Engineer: The target is methylated-DNA--protein-cysteine methyltransferase from Pseudomonadota.

Target sequence: MAARRKESALMHGYLITSPLGDIALRADGNALTGLFFVGQKFFPALALGRLDHGAPSVVVQARKQLAAYFDGTLQAFDLPLRLSGTAFQLRVWRELSAIPYGAVTSYGAIAARMGLGPEHARAVGGAIGRNPVSIVVPCHRVLAGGGGLAGYAAGLGRKQALLALEHGTRAPELARPAPPQTPYASTPQ

Starting minibinder: MKPEEYFKKLAKQKLTEEERQLLNIVRNLYRSGRKMLIKEVLKNFPEFTKKLGKEAVKEILKQ

Computed backbone of the complex, before any changes:
């Protein structure tokens, strides 16, 4: 009998290092269910441990792809995900997943893609802040309408660093306004 | 003074939660050799950069 009555509810968090601090990966079977910076807002209850030889293959794949992402050599993740949330959250996270590497959009533009008015941008922001798989579901690519960083569960410094990584030396500036455009505009350089 | 000593000096000051997170991020980027990312982060947080100080920034970005 393998049940541990007091700790049986905790999912494993597989710790890896990154240039932006330690990351905890969570998986269920062969799907990634979480990517959290240690110390971020809304960090889930996890049994944290070092990544070892017993880790699920999706966790090993995620670590490898994250290393390449931080190296600047990977622009699209190829990882099976399983996301749980409200219907509204799942819709928002699906819209996030469509934002290309190196592109940005706004909270209002995401609301518009969902058929919602601009007054729903705050609710969209709430769902974005609860994104369970940071980086891979790219909530860092969403800015305020004026181009400001607004919020990020893992802190604005990490948001800025992720954006700078994707844009090379051309970092998004807080004062730059978002021009009127399609919600998923790409700006290839 | 070496960048780690500047980090320790700043860590002893009264920092907001966001400033403490910024400090930790800059330290991690420094340890990872990611000086261009440090430069871009600091551009967008001028009050934090002022607290860190010009000499610290010079030493952090020195190469």
């Amino acid at each position: 009998m393998a049940a541990r009555r007091k700790e049986s509810a905790l999912m494993h968090g597989y710790l890896i290092t990154s240039p932006l601090g330690d990351i905890a990966l969570r998986a269920d079977g062969n799907a990634l269910t979480g990517l959290f910076f240690v110390g971020q807002k809304f960090f889930p209850a996890l049994a944290l441990g070092r990544l070892d030889h017993g880790a699920p293959s999706v966790v090993v794949q995620a670590r490898k792809q994250l290393a390449a992402y931080f190296d600047g050599t990977l622009q699209a993740f190829d990882l099976p995900l399983r996301l749980s949330g409200t219907a509204f959250q799942l819709r928002v996270w699906r819209e996030l997943s469509a934002i290309p590497y190196g592109a940005v959009t706004s909270y209002g533009a995401i609301a518009a893609r969902m058929g919602l008015g601009p007054e729903h941008a705050r609710a969209v922001g709430g769902a974005i802040g609860r994104n369970p798989v940071s980086i891979v579901v790219p909530c860092h690519r969403v800015l305020a309408g004026g181009g400001g960083l607004a919020g990020y569960a893992a802190g604005l410094g990490r948001k800025q660093a992720l954006l700078a990584l994707e844009h090379g030396t051309r970092a998004p500036e807080l004062a730059r306004p978002a021009p009127p455009q399609t919600p998923y505009a790409s700006t290839p350089q | 003074m070496k960048p780690e000593e500047y980090f320790k000096k700043l860590a002893k000051q009264k920092l907001t939660e966001e400033e403490r997170q910024l400090l930790n991020i800059v330290r991690n980027l420094y340890r990872s050799g990611r000086k261009m990312l440090i430069k871009e982060v600091l551009k967008n947080f001028p009050e934090f950069t002022k607290k860190l100080g010009k000499e610290a920034v010079k030493e952090i970005l020195k190469q």

Analyst: Every structure and outcome here is computed, and no binding has been measured.

Engineer: What does L22A do to the binder?

Analyst: Predicted affinity falls sharply. L22, in the binder's second helix, only grazes target G157, yet with alanine there is no reliable model of the complex. So slight a contact hardly explains that. The leucine may help hold the binder's own helices in place.

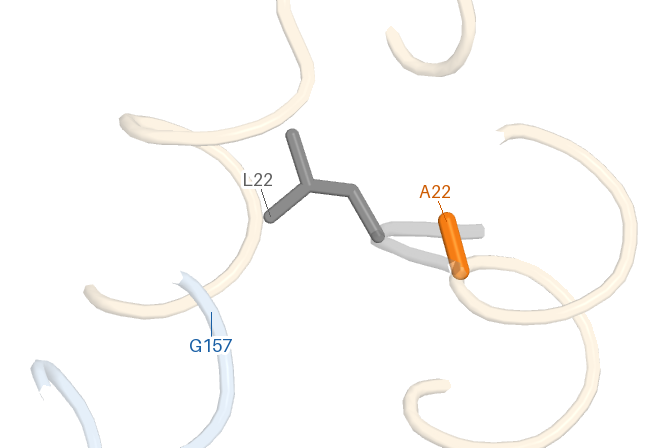
L22A near target G157, with the old side chain in gray, the new one in orange and target residues in blue. Each close-up shows one of several predicted models, with close polar atoms joined by dashes; a bond that most other predictions lack is treated as absent in the text.

Engineer: And L29S, further along that helix?

Analyst: It underperforms badly in silico. The leucine rests against P19 and L20 in a target loop, while the serine candidate finds no convincing placement. A small, polar side chain probably cannot cover that hydrophobic patch.

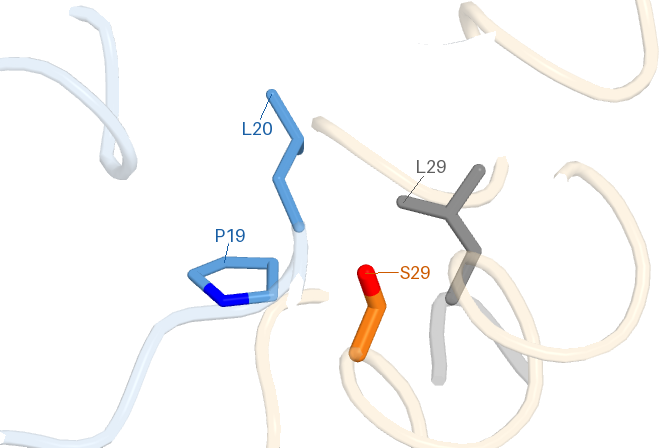
L29S beside target P19 and L20.

Engineer: How does R34G fare?

Analyst: The predicted effect is strongly negative. From a binder loop, R34 touches target P19, hydrogen bonds to the backbone of F70 and forms a salt bridge with D71. With glycine, the binding mode becomes uncertain. Losing the side chain and loosening the loop could both contribute.

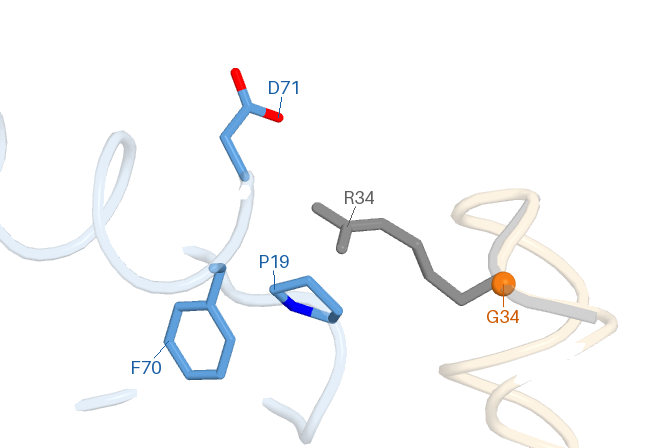
R34G laid onto the earlier design's pose, with target P19, F70 and D71.

Engineer: What about F45V?

Analyst: It is computed to be highly unfavorable. F45 sits in the loop after the binder's third helix and lies against target L156 and G157. The valine candidate does not dock with confidence. Glycine leaves a helix surface open to a flat ring, and valine is likely too short to cover it.

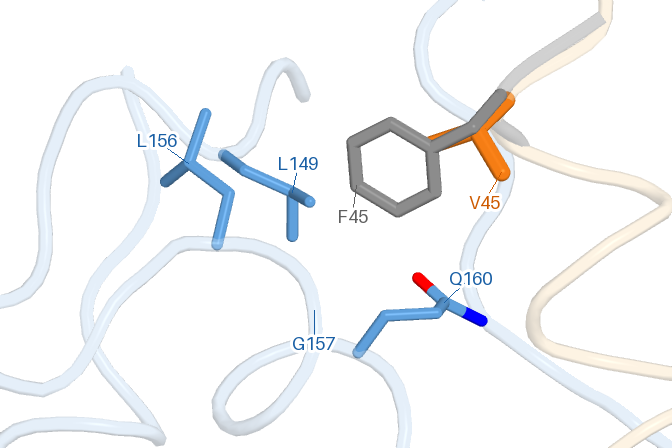
F45V laid onto the earlier design's pose, with target L149, L156, G157 and Q160.

Engineer: Back in the second helix, what happens with N28H?

Analyst: Predicted affinity falls, so the starting design remains the current lead. The asparagine brushes target P19, L20 and G21, whereas histidine settles more closely on L20 and G21. Closer contact brings no benefit here, perhaps because this loop leaves little room for a larger residue.

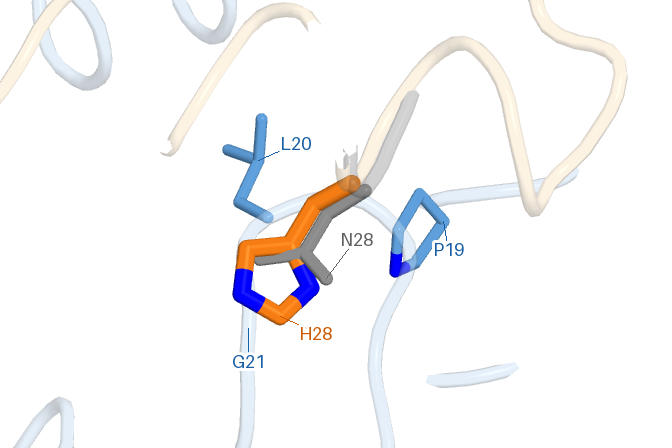
N28H next to target P19, L20 and G21.

Engineer: And S32Y, a turn further on?

Analyst: It outperforms the start in silico and becomes the current lead. Serine contacts only target P19. Tyrosine keeps that contact, extends over S18 and hydrogen bonds to T17. A ring with a polar tip plausibly suits a loop offering both a proline surface and polar groups. The gain comes even though binder R34 loses its salt bridge to target D71.

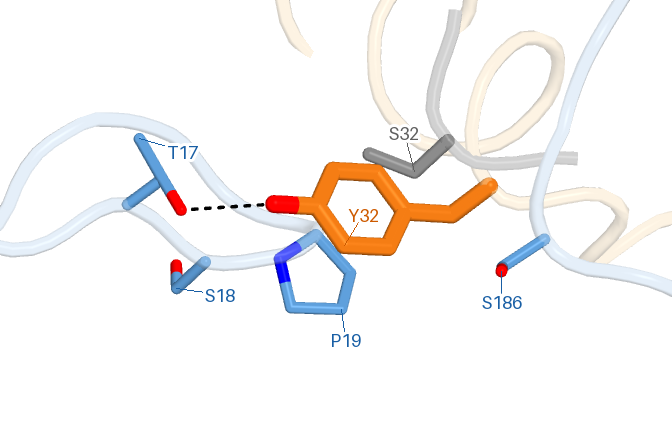
S32Y with target T17, S18, P19 and S186.

Engineer: With Y32 in place, what does L37H do?

Analyst: The mutation is computed to be very unfavorable. L37, in the binder's third helix, nestles against A164 and L165 on a target helix, and histidine leaves no trustworthy bound arrangement. Its polar, rigid ring seems a poor match for those aliphatic side chains.

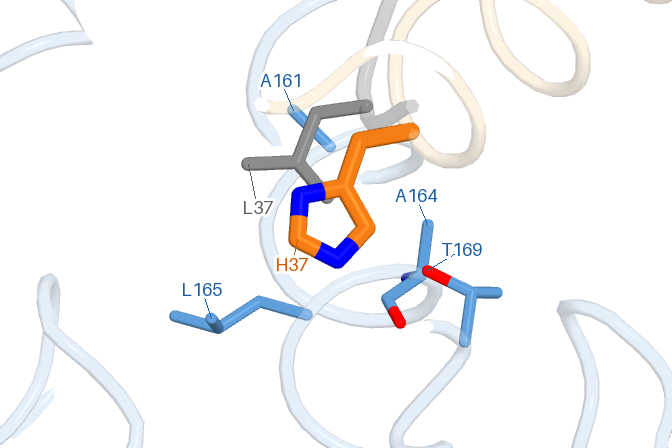
L37H facing target A161, A164, L165 and T169.

Engineer: How about N44K, at the end of that binder helix?

Analyst: Predicted affinity rises, making S32Y/N44K the current lead. Asparagine lies against target Q160, and lysine keeps that contact while also reaching L149 in a target loop. No salt bridge appears, so the benefit may come from the longer chain, whose methylene groups can pack against leucine.

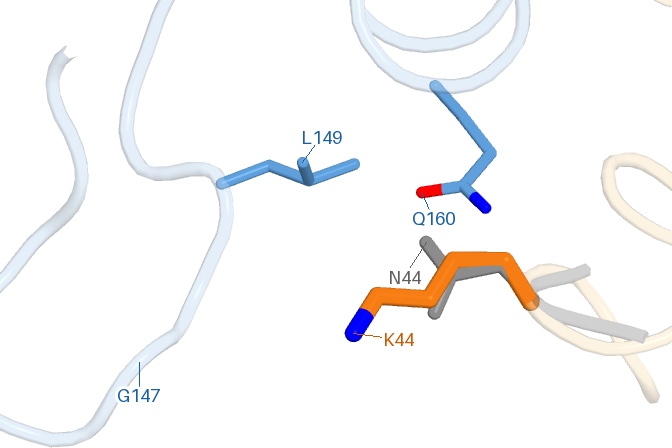
N44K with target G147, L149 and Q160.

Engineer: What is the effect of R34K?

Analyst: The predicted effect is neutral, and the current lead keeps arginine. There, R34 hydrogen bonds to the backbone of target F70. Lysine does the same and also regains the P19 contact and the D71 salt bridge, to no net advantage. Alongside the glycine result, this suggests that a long hydrogen bond donor matters more than the ion pair.

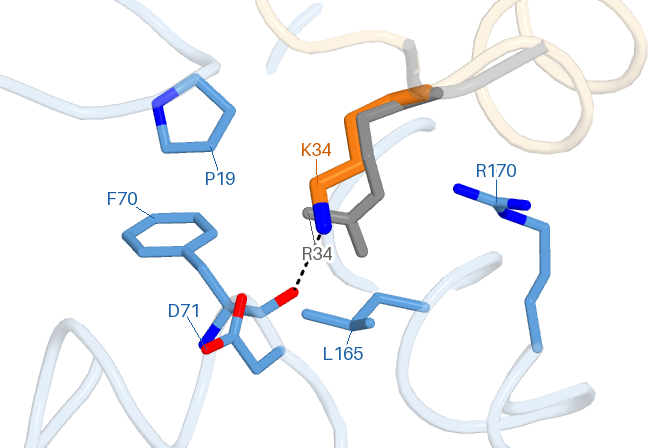
R34K among target P19, F70, D71, L165 and R170.

Engineer: And L37W?

Analyst: It underperforms the current lead by a wide margin in silico. Leucine contacts target A164 and L165. Tryptophan keeps L165, gives up A164, spreads onto P19, L20 and F70, and hydrogen bonds to the backbone of A161. Meanwhile, binder K44 loses target L149. The bulky ring may shift the binder enough to cost more than the new contacts provide.

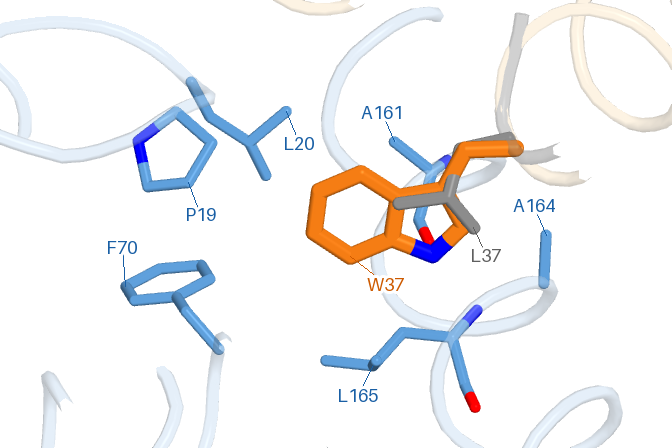
L37W with target P19, L20, F70, A161, A164 and L165.

Engineer: What comes of V41I, in the same binder helix?

Analyst: Predicted affinity is essentially unchanged, so valine stays. Both side chains sit on target A161. The extra carbon picks up no new partner, and either branched hydrophobic residue appears sufficient to cover the alanine.

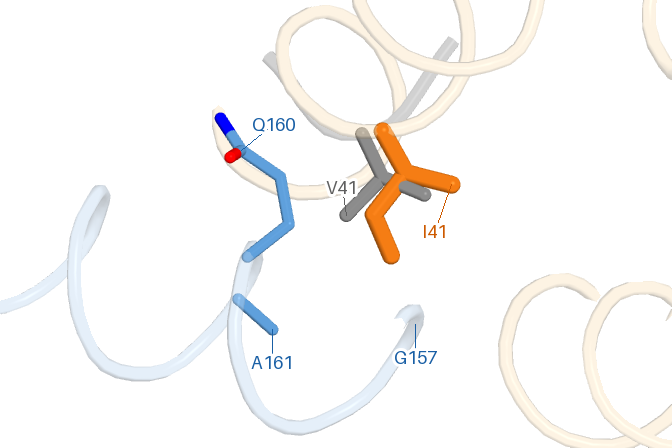
V41I opposite target G157, Q160 and A161.

Engineer: How does N28M compare with the current lead?

Analyst: Its predicted effect is heavily negative. The asparagine only skims target P19, L20 and G21, and with methionine the complex can no longer be modelled confidently. Those light contacts don't account for the size of the drop. Since histidine also does worse than asparagine, a compact polar residue may fit this spot best.

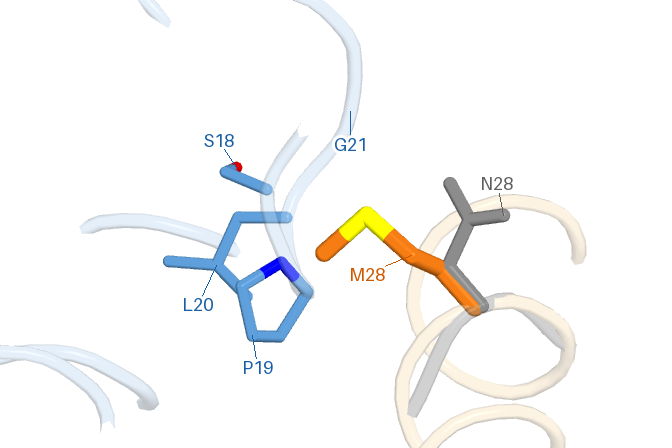
N28M laid onto the earlier design's pose, with target S18, P19, L20 and G21.

Engineer: What does K44Q do?

Analyst: It performs about level with the current lead in silico, and lysine is retained. Glutamine contacts target L149 and Q160 just as lysine does, though binder F45 loses a contact it has with Q160 in the current lead. That supports the idea that reach matters at binder position 44 and positive charge is dispensable.

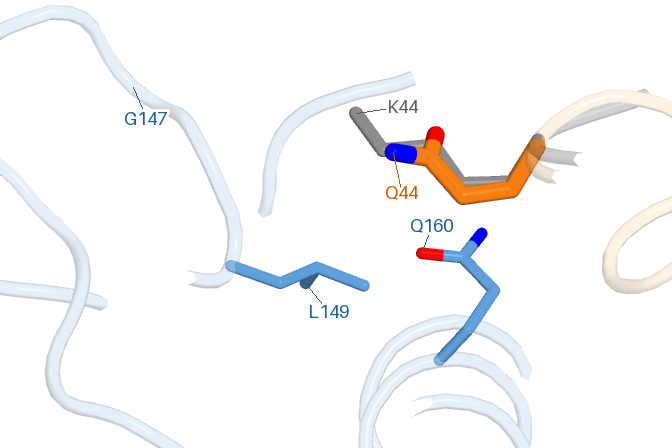
K44Q with target G147, L149 and Q160.

Engineer: And K44D?

Analyst: Predicted affinity falls steeply. Aspartate stays against target Q160 and adds a hydrogen bond to it, but no longer reaches L149. Shortness is a likely factor, as it is for the original asparagine. The negative charge may add a penalty, since a carboxylate is costly to shield from water.

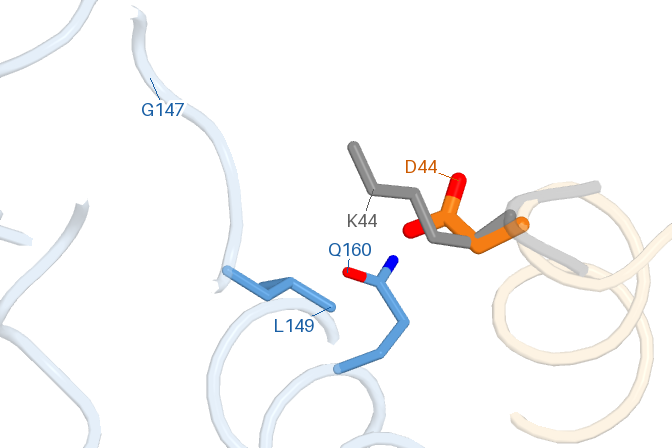
K44D with target G147, L149 and Q160.

Engineer: Next door in the binder, what about F45H?

Analyst: That candidate is computed to be strongly unfavorable. In the current lead, phenylalanine covers target L156, G157 and Q160. Histidine makes only a glancing contact with G157, and binder K44 comes away from target L149. Taken with valine, this suggests that the site needs size and hydrophobicity together, and that a ring alone is not enough.

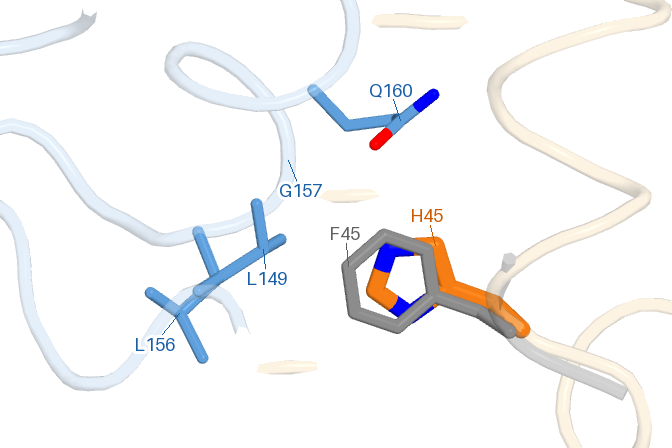
F45H beside target L149, L156, G157 and Q160.

Engineer: How does L22Q turn out?

Analyst: The predicted effect is negative. Glutamine makes the same faint contact with target G157 as leucine, so the interface offers no clear explanation. Both this and the more damaging alanine would fit a role for leucine's hydrophobic bulk in supporting the binder's fold.

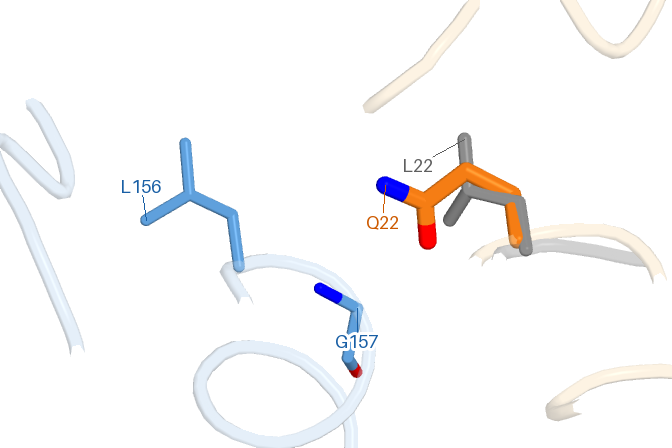
L22Q near target L156 and G157.

Engineer: And L37F?

Analyst: It underperforms severely in silico. Phenylalanine holds on to target L165 but loses the contact leucine makes with A164. Histidine, tryptophan and phenylalanine all do much worse despite their differing polarity, so the trouble is probably fitting a flat ring where a branched side chain belongs.

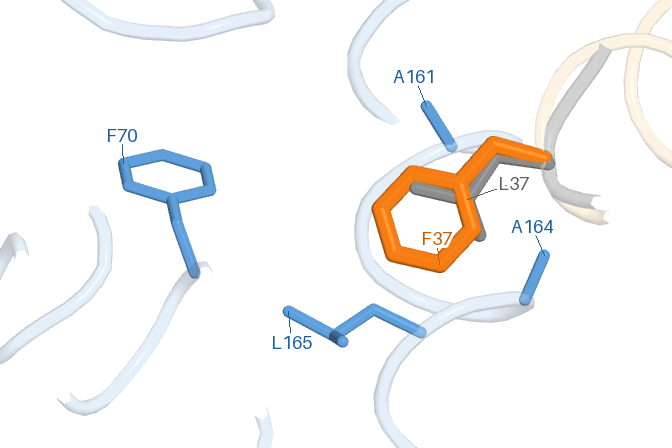
L37F with target F70, A161, A164 and L165.

Engineer: Which design comes out best overall?

Analyst: S32Y/N44K. Its predicted affinity is far above that of the start, and its interface is modelled with confidence.

Final sequence: MKPEEYFKKLAKQKLTEEERQLLNIVRNLYRYGRKMLIKEVLKKFPEFTKKLGKEAVKEILKQ

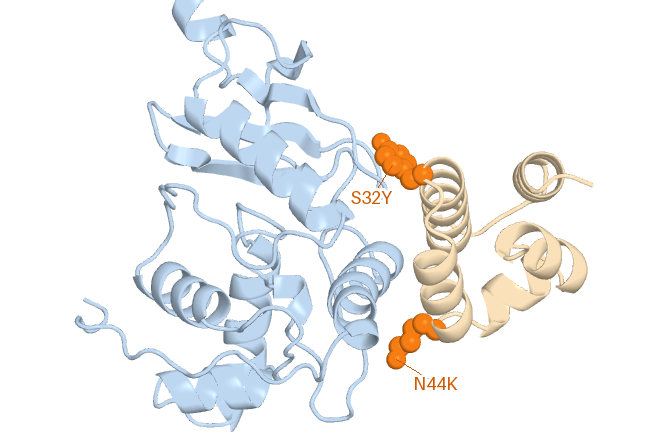
The whole final complex, with the target in pale blue, the binder in pale orange and the side chains changed by S32Y/N44K as orange spheres.

Engineer: So what does this target want from a binder?

Analyst: The predictions favor covering two areas. At the target loop from T17 to G21, they favor leucine at binder position 29 against P19 and L20, and tyrosine at 32 for both packing and a hydrogen bond to T17. Nearby, arginine or lysine at binder position 34 can bond to the backbone of target F70.

Along the target helix from L156 to L165, they favor hydrophobic residues of matching shape: leucine at binder position 37, valine or isoleucine at 41, and phenylalanine at 45. Binder position 44 does best with lysine or glutamine, long enough to reach target L149. Binder I25 and E40 also contact this helix in the model, but no candidate tests them.

The predictions argue against rings at binder position 37, aspartate at 44, glycine at 34, and smaller or more polar replacements at 29 and 45. They also favor keeping binder L22 and N28, which have little contact with the target but tolerate none of the mutations tried. Extra contacts alone do not guarantee higher predicted affinity.